# Nanobody replacements against a Bacteroidales thioredoxin family protein

The target was a thioredoxin family protein from Bacteroidales, possibly a single domain of it.

Target sequence: MYNTLTTVQTRAVVLVSSLEEFKSYLNTSLVAVCFTATWSGPCKMYKPIYHKVSEKYTASVCRFLEVDVDESPELAELFNVVKVPTTIIIKNGEVVAQALGILTEAALTELIESYKVK

Starting nanobody, numbered sequentially rather than by an antibody scheme: QVQLVQSGGGLVQAGGSLRLSCAASVRLSSLIYMGWYRQAPGKQRELVADIFNNGGTYYADSGKGRFTISRDNAKNTVYLQMNRLKPEDTAVYYCHAQERGDPDGNAWGQGTQVTVSS

Predicted starting complex, target first:
Amino acid sequence: MYNTLTTVQTRAVVLVSSLEEFKSYLNTSLVAVCFTATWSGPCKMYKPIYHKVSEKYTASVCRFLEVDVDESPELAELFNVVKVPTTIIIKNGEVVAQALGILTEAALTELIESYKVK
Amino acid sequence: QVQLVQSGGGLVQAGGSLRLSCAASVRLSSLIYMGWYRQAPGKQRELVADIFNNGGTYYADSGKGRFTISRDNAKNTVYLQMNRLKPEDTAVYYCHAQERGDPDGNAWGQGTQVTVSS
Repeated sequence: MYNTLTTVQTRAVVLVSSLEEFKSYLNTSLVAVCFTATWSGPCKMYKPIYHKVSEKYTASVCRFLEVDVDESPELAELFNVVKVPTTIIIKNGEVVAQALGILTEAALTELIESYKVK
Repeated sequence: QVQLVQSGGGLVQAGGSLRLSCAASVRLSSLIYMGWYRQAPGKQRELVADIFNNGGTYYADSGKGRFTISRDNAKNTVYLQMNRLKPEDTAVYYCHAQERGDPDGNAWGQGTQVTVSS
């Protein structure tokens, strides 16, 4: 008997490096996007928080993306992101929240929960 | 099913301008984004420009600075203004849209030929 176990190793956070790839995620009901840069101390501090929160949700509930603003400046420009880290929440293809700076685990979770149901 | 009907296009001398139009059968607010791709003979279809529901725009390098994407929500129509056209802009241009809330809900226009003579 074949083992047809589809163990989906759902990466909790997906690094997105192109507009085409980014567009493929927009039809998820809820998407979080973290704009980041490797040179940023605040981004290094935020990364473990962002990843930890992402583990609370399946991809079908909320997809967590990461965009490096130096690798993909066009994505930062699309959303007028001028500082890192910046967290954007997109619901059904529409930006519903944009938060500058480091969010605590509780603040990020609360932000996501406020849009998850509605 | 979203229907996209294109108009515009044609033959123009290098340095000239054309405006492409794409009318959607639905309100633009029900779409995540609309835009144009183009395909020259023997080449892969490539993205030219997108406009997102939030008004954000993206331009591929090939047309950046020469092409402008815009929309008229009252007419459910998106426009591509192409200025300072070059022979290498010769292609079939296809309007594309992604419907909100349906990952398989993308639509394509019928295509319009743009020919730029030297």

Every structure and every effect on binding below came from computation, not from experiment.

## 1. Candidate N54D + R100K + D102E

Binder N54 in CDR2 grazed target L78 and F79. In CDR3, R100 hydrogen-bonded to the backbone of target N92, and D102 brushed target N27.

Predicted binding was greatly reduced, and the starting design remained the running best. The complex could not be modelled reliably, so the cause was uncertain, although a charged aspartate would be a poor neighbor for leucine and phenylalanine.

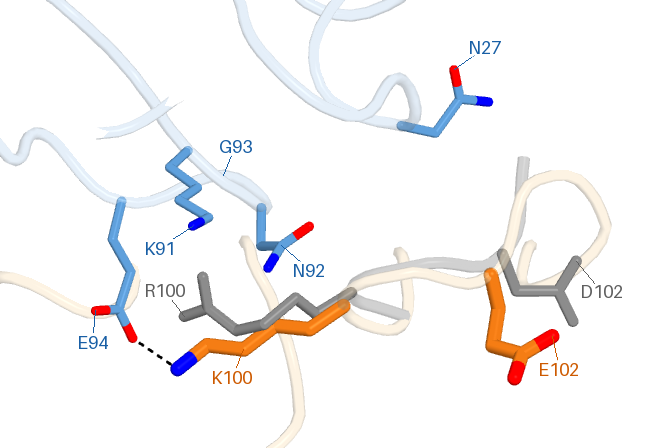
R100K and D102E near target N27, N92 and E94, with old side chains gray, new ones orange and target residues blue. Only one of the repeated predictions is pictured each time, with dashes for its possible hydrogen bonds; some don't hold up in repeat predictions, and the text doesn't count them.

## 2. Candidate M34I + N54F

Binder M34 in CDR1 had no consistent contact with the target, while N54 sat at the edge of target L78 and F79.

This candidate was expected to be a stronger binder and became the running best. I34 made no lasting contact either, but F54 rested against target L78, F79 and V95. Covering this hydrophobic patch with a nonpolar ring probably helped, though an indirect contribution from I34 could not be excluded.

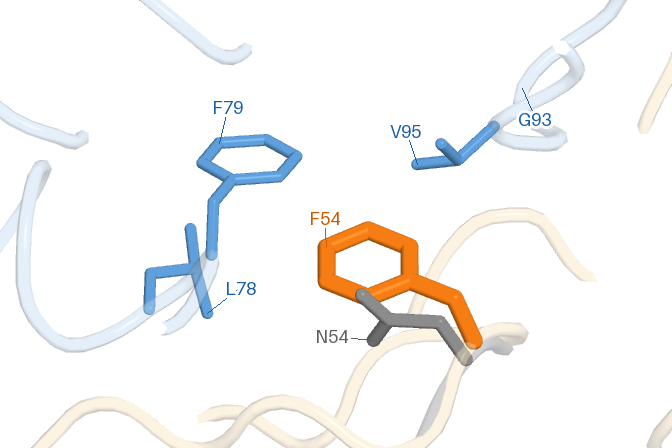
N54F beside target L78, F79 and V95.

## 3. Candidate Y33E + F54Y + Y58F

Three binder rings were replaced: Y33 in CDR1 lay against target K23, F54 covered the hydrophobic patch, and Y58 in CDR2 met target L19 and E74.

The combination was computed to be highly unfavorable and gave no dependable structure. Glutamate might have paired with lysine, but it offered much less nonpolar surface than tyrosine. Its effect could not be separated from the hydroxyl added at 54 or removed at 58.

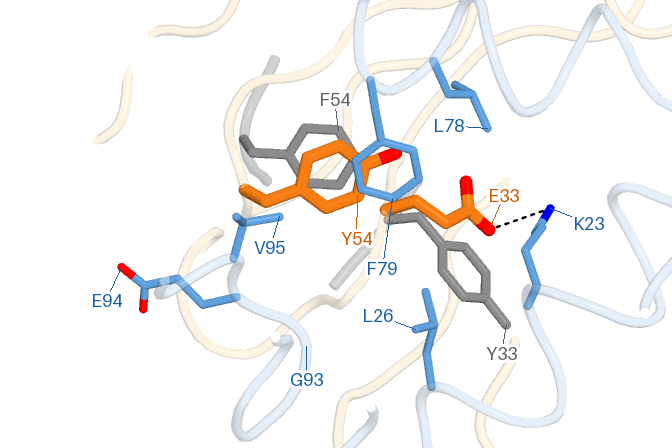
F54Y and Y33E with target K23, L26, L78, F79 and V95.

## 4. Candidate G56V + P103N

Binder G56 in CDR2 only skimmed target L78, as P103 in CDR3 did target N27.

Predicted binding fell sharply. V56 gained contact with target L78, but N103 did not engage, and binder F52 lost target L19. Glycine allows backbone shapes that valine resists, so the replacement may have distorted CDR2.

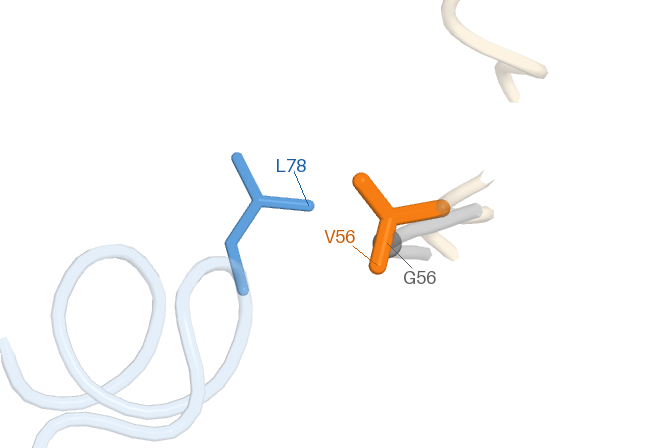
G56V next to target L78.

## 5. Candidate Y33R + F54N + R100L

Binder Y33 leaned on target K23, and F54 on the hydrophobic patch. R100 bonded to the backbone of target N92 and formed a salt bridge with target E94.

A much weaker binder was expected, with no trustworthy placement on the target. Plausibly, arginine repelled target K23, asparagine left the patch exposed, and leucine could not supply the polar bonds of R100.

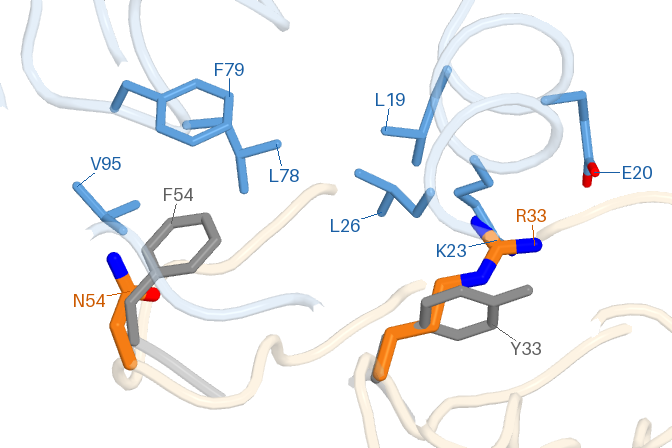
F54N and Y33R, overlaid on the earlier design's pose, near target K23, L26, L78 and F79.

## 6. Candidate D50M + F54I + P103R

Binder D50 in CDR2 formed a salt bridge with target K23. F54 covered target L78, F79 and V95, and P103 was marginally in reach of target N27.

Predicted binding dropped steeply, and the docking was uncertain. Methionine could not form the salt bridge, and isoleucine, though hydrophobic, lacked the ring's reach. Either might have mattered, as might the added arginine.

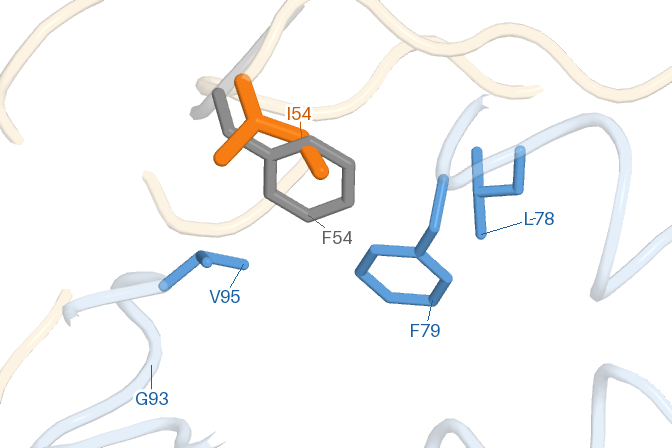
F54I beside target L78, F79 and V95.

## 7. Candidate F54N + P103S

Binder F54 spanned the hydrophobic patch, whereas P103 hardly met target N27.

Predicted binding was reduced. N54 hydrogen-bonded to the backbone of target L78, and S103 remained peripheral. The likeliest reading was that this polar bond did not repay the lost hydrophobic contact.

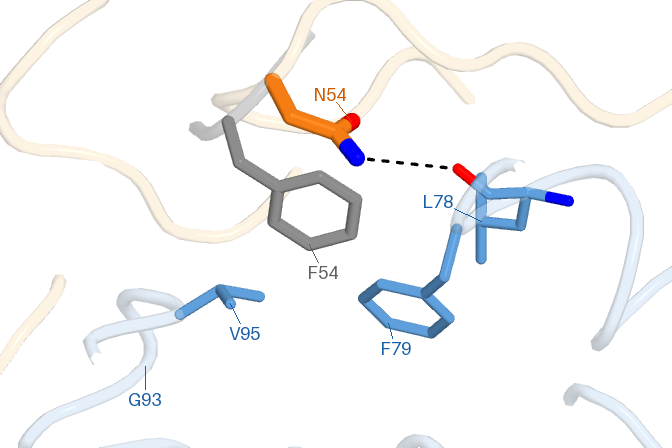
F54N with target L78, F79 and V95.

## 8. Candidate I32M + D50E + N53Y

Binder I32 in CDR1 contacted target L26 and G93, D50 paired with target K23, and N53 in CDR2 grazed target G93.

Predicted binding was improved, and all three replacements entered the running best. M32 also reached target N27. E50 kept the salt bridge while lying along the lysine, and Y53 covered target G93 and E94. The backbone of binder G101 gained a hydrogen bond to target N27.

The longer side chains probably filled gaps, although none could be credited alone. The gain came despite binder Y37 loosening against target E20, binder L47 leaving target L19, and R100 losing its salt bridge.

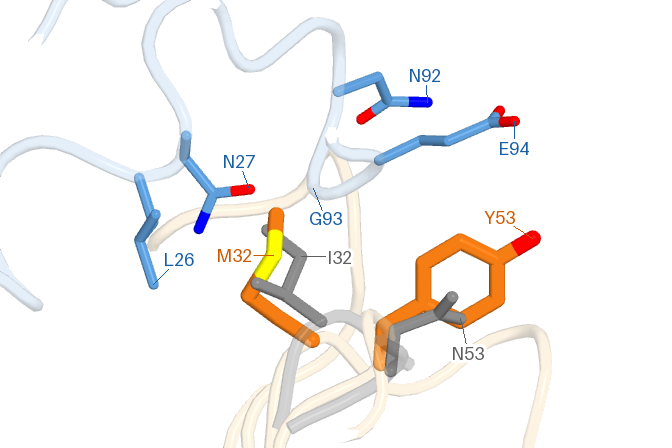
I32M and N53Y among target L26, N27, G93 and E94.

## 9. Candidate S30G + Y33F

Binder S30 in CDR1 made no regular target contact, and Y33 rested on target K23 and L26.

Predicted binding was essentially unchanged, so neither replacement was kept. G30 stayed uninvolved, F33 preserved both contacts, and binder Q98 gained a hydrogen bond to target N27. The ring at 33 seemed to matter more than its hydroxyl.

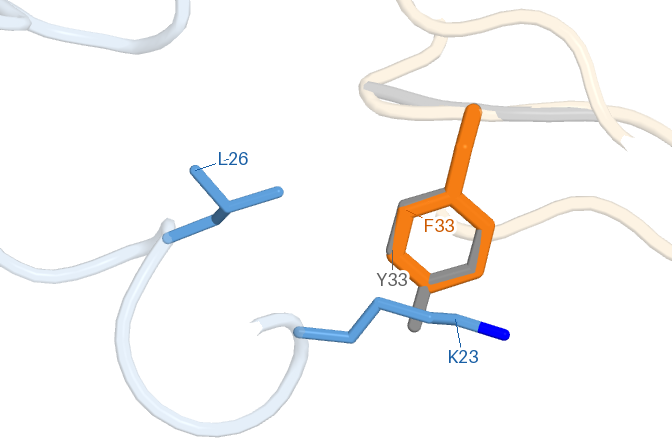
Y33F against target K23 and L26.

## 10. Candidate E50D + F54N + P103S

Binder E50 lay along target K23 and paired with its charge, F54 occupied the hydrophobic patch, and P103 brushed target N27.

These replacements were computed to be very unfavorable, and no convincing complex emerged. F54N + P103S had cost less in candidate 7, but on a different running best, so the comparison did not isolate E50D.

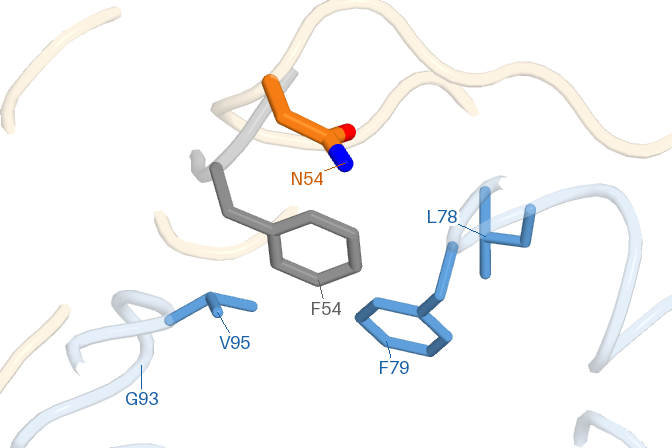
F54N near target L78, F79 and V95.

## 11. Candidate E50D + Y53S + F54N

All three binder positions lay in CDR2: E50 held target K23, Y53 covered target G93 and E94, and F54 covered the adjoining patch.

The candidate was expected to be a far weaker binder. D50 kept the salt bridge, but S53 and N54 scarcely reached the target. Binder K64 lost its salt bridge to target E77, and G101 its bond to target N27. Contacts regained by binder Y37, L47 and R100 apparently could not offset these losses and the removal of two rings.

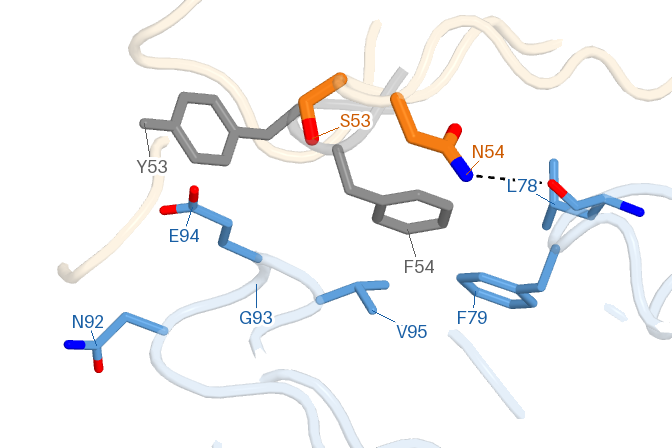
F54N and Y53S near target L78, F79, G93 and E94.

## 12. Candidate L31I + E99L + P103S

Binder L31 in CDR1 had no stable target contact. E99 and P103, both in CDR3, only skirted target N27.

The set was computed to be favorable and became the running best. I31 and S103 gained no contacts, but the backbone of L99 hydrogen-bonded to target N27. Since this bond did not use the leucine side chain, the replacements may together have settled CDR3 into a better position.

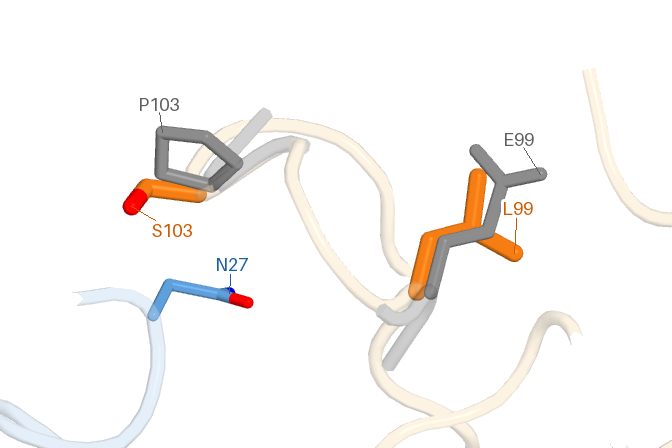
E99L and P103S around target N27.

## 13. Candidate M32I + E50D + F52L

Binder M32 touched target L26, N27 and G93, and E50 engaged target K23. F52 in CDR2 sat among target L19, K23, L26 and L78.

Predicted binding was markedly reduced. L52 reached only target L26 and L78, I32 lost target N27, and D50 retained just the salt bridge. Binder Y53 also slipped off target G93. Similar chemistry with shorter reach probably left the interface underfilled.

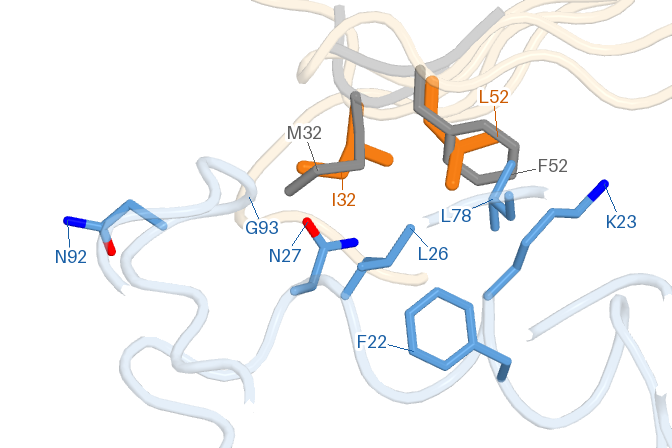
F52L and M32I with target K23, L26, N27 and L78.

## 14. Candidate F54L + G56R

Binder F54 lay on target L78, F79 and V95, with G56 at the fringe of L78.

A considerably weaker binder was expected, and its position could not be established. Leucine may have covered the patch less well, or arginine may have crowded it and strained the loop.

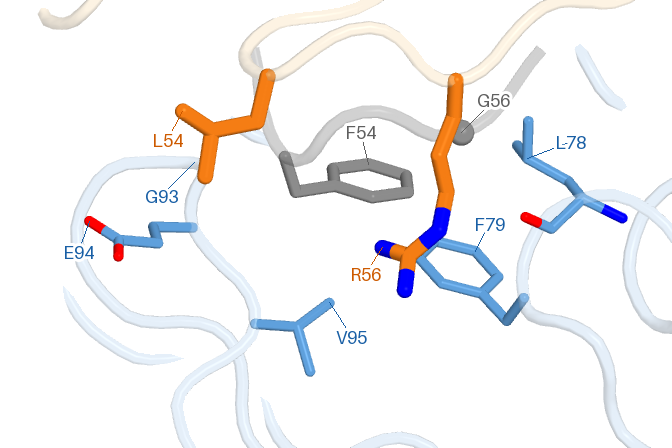
F54L and G56R near target L78, F79 and V95.

## 15. Candidate Y53W + Y58N + S103T

Binder Y53 covered target G93 and E94, Y58 met target L19 and E74, and S103 grazed target N27.

Predicted binding suffered badly. W53 additionally reached target V95 and T103 pressed against target N27, but N58 lost target E74. Binder F52 lost target L19 and L26, and E50 no longer lay along target K23. Gains at the edge seemed to come at the expense of the center.

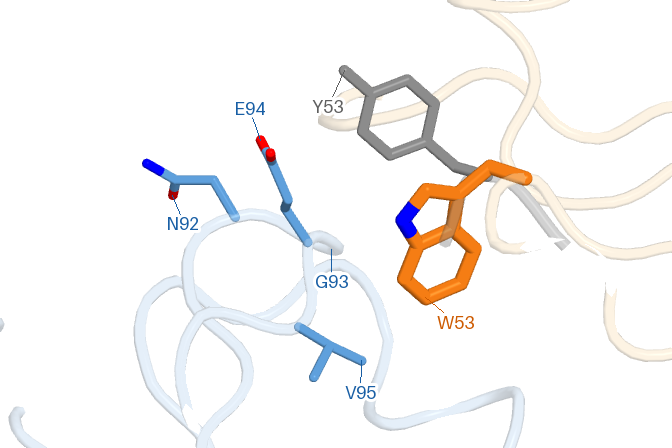
Y53W beside target G93, E94 and V95.

## 16. Candidate Y53W + D102S

Binder Y53 rested on target G93 and E94, while D102 made slight contact with target N27.

This pair was computed to be strongly unfavorable. W53 added a hydrogen bond to the backbone of target G93, and S102 stayed peripheral. However, binder M32 and L99 lost their hold on target N27, and E50 loosened against target K23. Both tryptophan candidates at 53 lost contacts elsewhere, suggesting that the larger ring shifted the binder.

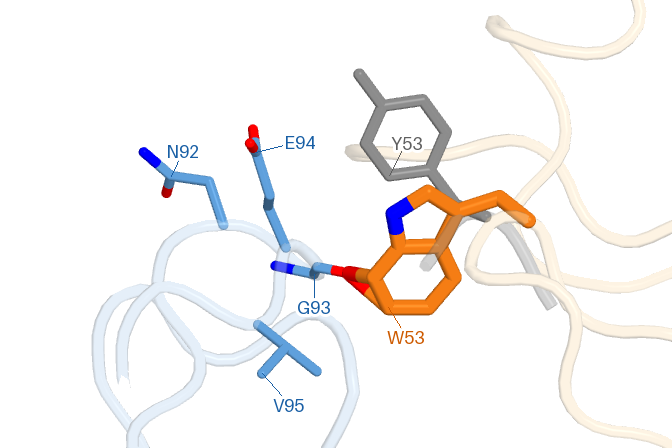
Y53W with target N92, G93 and E94.

## 17. Candidate E50D + Y58W + L99Y

Binder E50 engaged target K23, Y58 contacted target L19 and E74, and the L99 backbone bonded to target N27.

Predicted binding was severely reduced. W58 and Y99 kept the same partners, and D50 kept the salt bridge while losing close contact along the lysine. That small difference did not readily explain so large a drop.

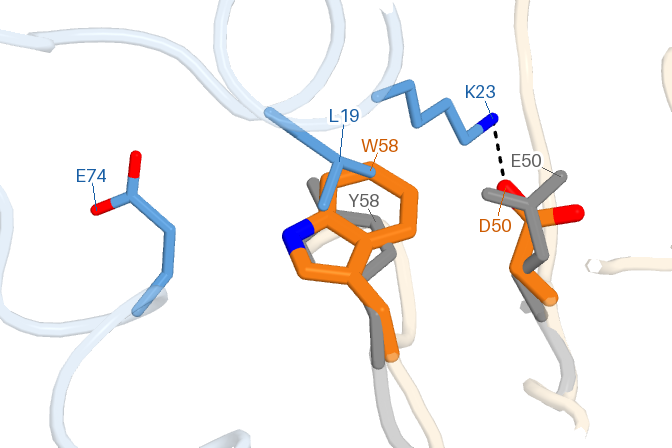
Y58W and E50D near target L19, K23 and E74.

## 18. Candidate Y53S + F54N + S103P

Binder Y53 and F54 together covered target G93, E94 and the hydrophobic patch. S103 lightly touched target N27.

The result was expected to be a much weaker binder. S53 hardly reached target G93, N54 bonded to the backbone of target L78, and P103 leaned on target N27. Binder E50 and F52 lost some contact, and L99 lost its hydrogen bond. Small polar residues again appeared to be poor substitutes for the rings.

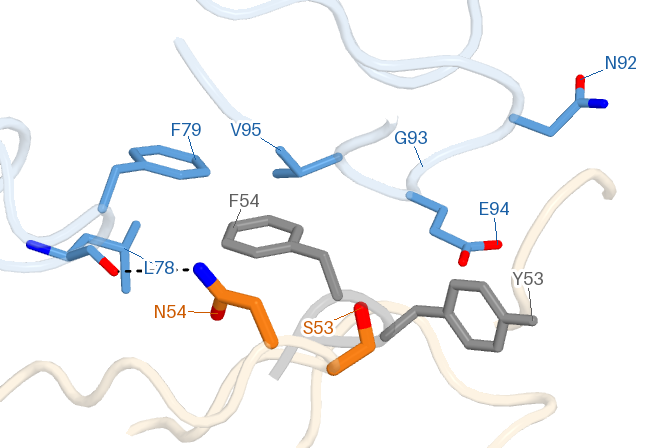
F54N and Y53S by target L78, F79, G93 and V95.

## 19. Candidate M32I + F54N + G56A

Binder M32 contacted target L26, N27 and G93, F54 filled the hydrophobic patch, and G56 skimmed target L78.

Predicted binding declined steeply. A56 met target L78, binder Y53 bonded to the backbone of target V95, and R100 regained its salt bridge. However, N54 largely vacated the patch, I32, L99 and G101 all lost target N27, and binder F52 lost target L19. The losses probably outweighed these scattered gains.

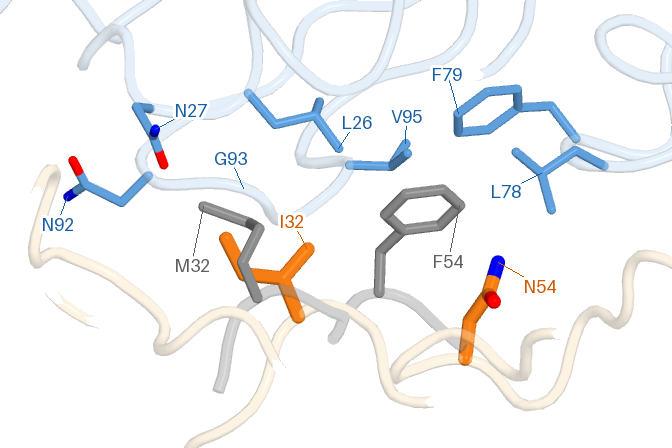
M32I and F54N with target L26, N27, L78 and F79.

## What the predictions favored

Candidate 12 was the best overall, with a confidently modelled interface and predicted binding greatly improved over the start. It carried L31I + I32M + M34I + D50E + N53Y + N54F + E99L + P103S.

Final sequence: QVQLVQSGGGLVQAGGSLRLSCAASVRLSSIMYIGWYRQAPGKQRELVAEIFYFGGTYYADSGKGRFTISRDNAKNTVYLQMNRLKPEDTAVYYCHAQLRGDSDGNAWGQGTQVTVSS

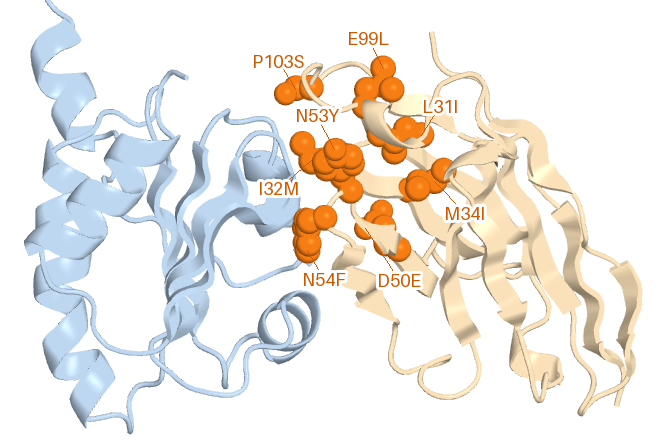
The whole final complex, with the target pale blue, the binder pale orange and side chains that differ from the start as orange spheres.

Because replacements always came in groups, preferences at single positions remained inferences. The predictions favored broad aromatic coverage: binder F52 among target L19, K23, L26 and L78, F54 on target L78, F79 and V95, Y53 over target G93 and E94, and Y58 against target L19 and E74. Binder position 33 accepted tyrosine or phenylalanine, and a long, flexible methionine at 32 reached target L26, N27 and G93.

Polar contacts completed the favored interface. Binder E50 offered target K23 both charge and length, framework Y37 hydrogen-bonded to target E20 and K23, and framework K64 paired with target E77. In CDR3, the backbones of L99 and G101 bonded to target N27, and R100 to the backbone of target N92.

The predictions disfavored candidates that gave up phenylalanine at binder position 52 or 54, shortened M32 or E50, put a charge at 33, replaced Y58, used serine or tryptophan at 53, or added a side chain at G56. An extra contact was no advantage when established ones were lost with it.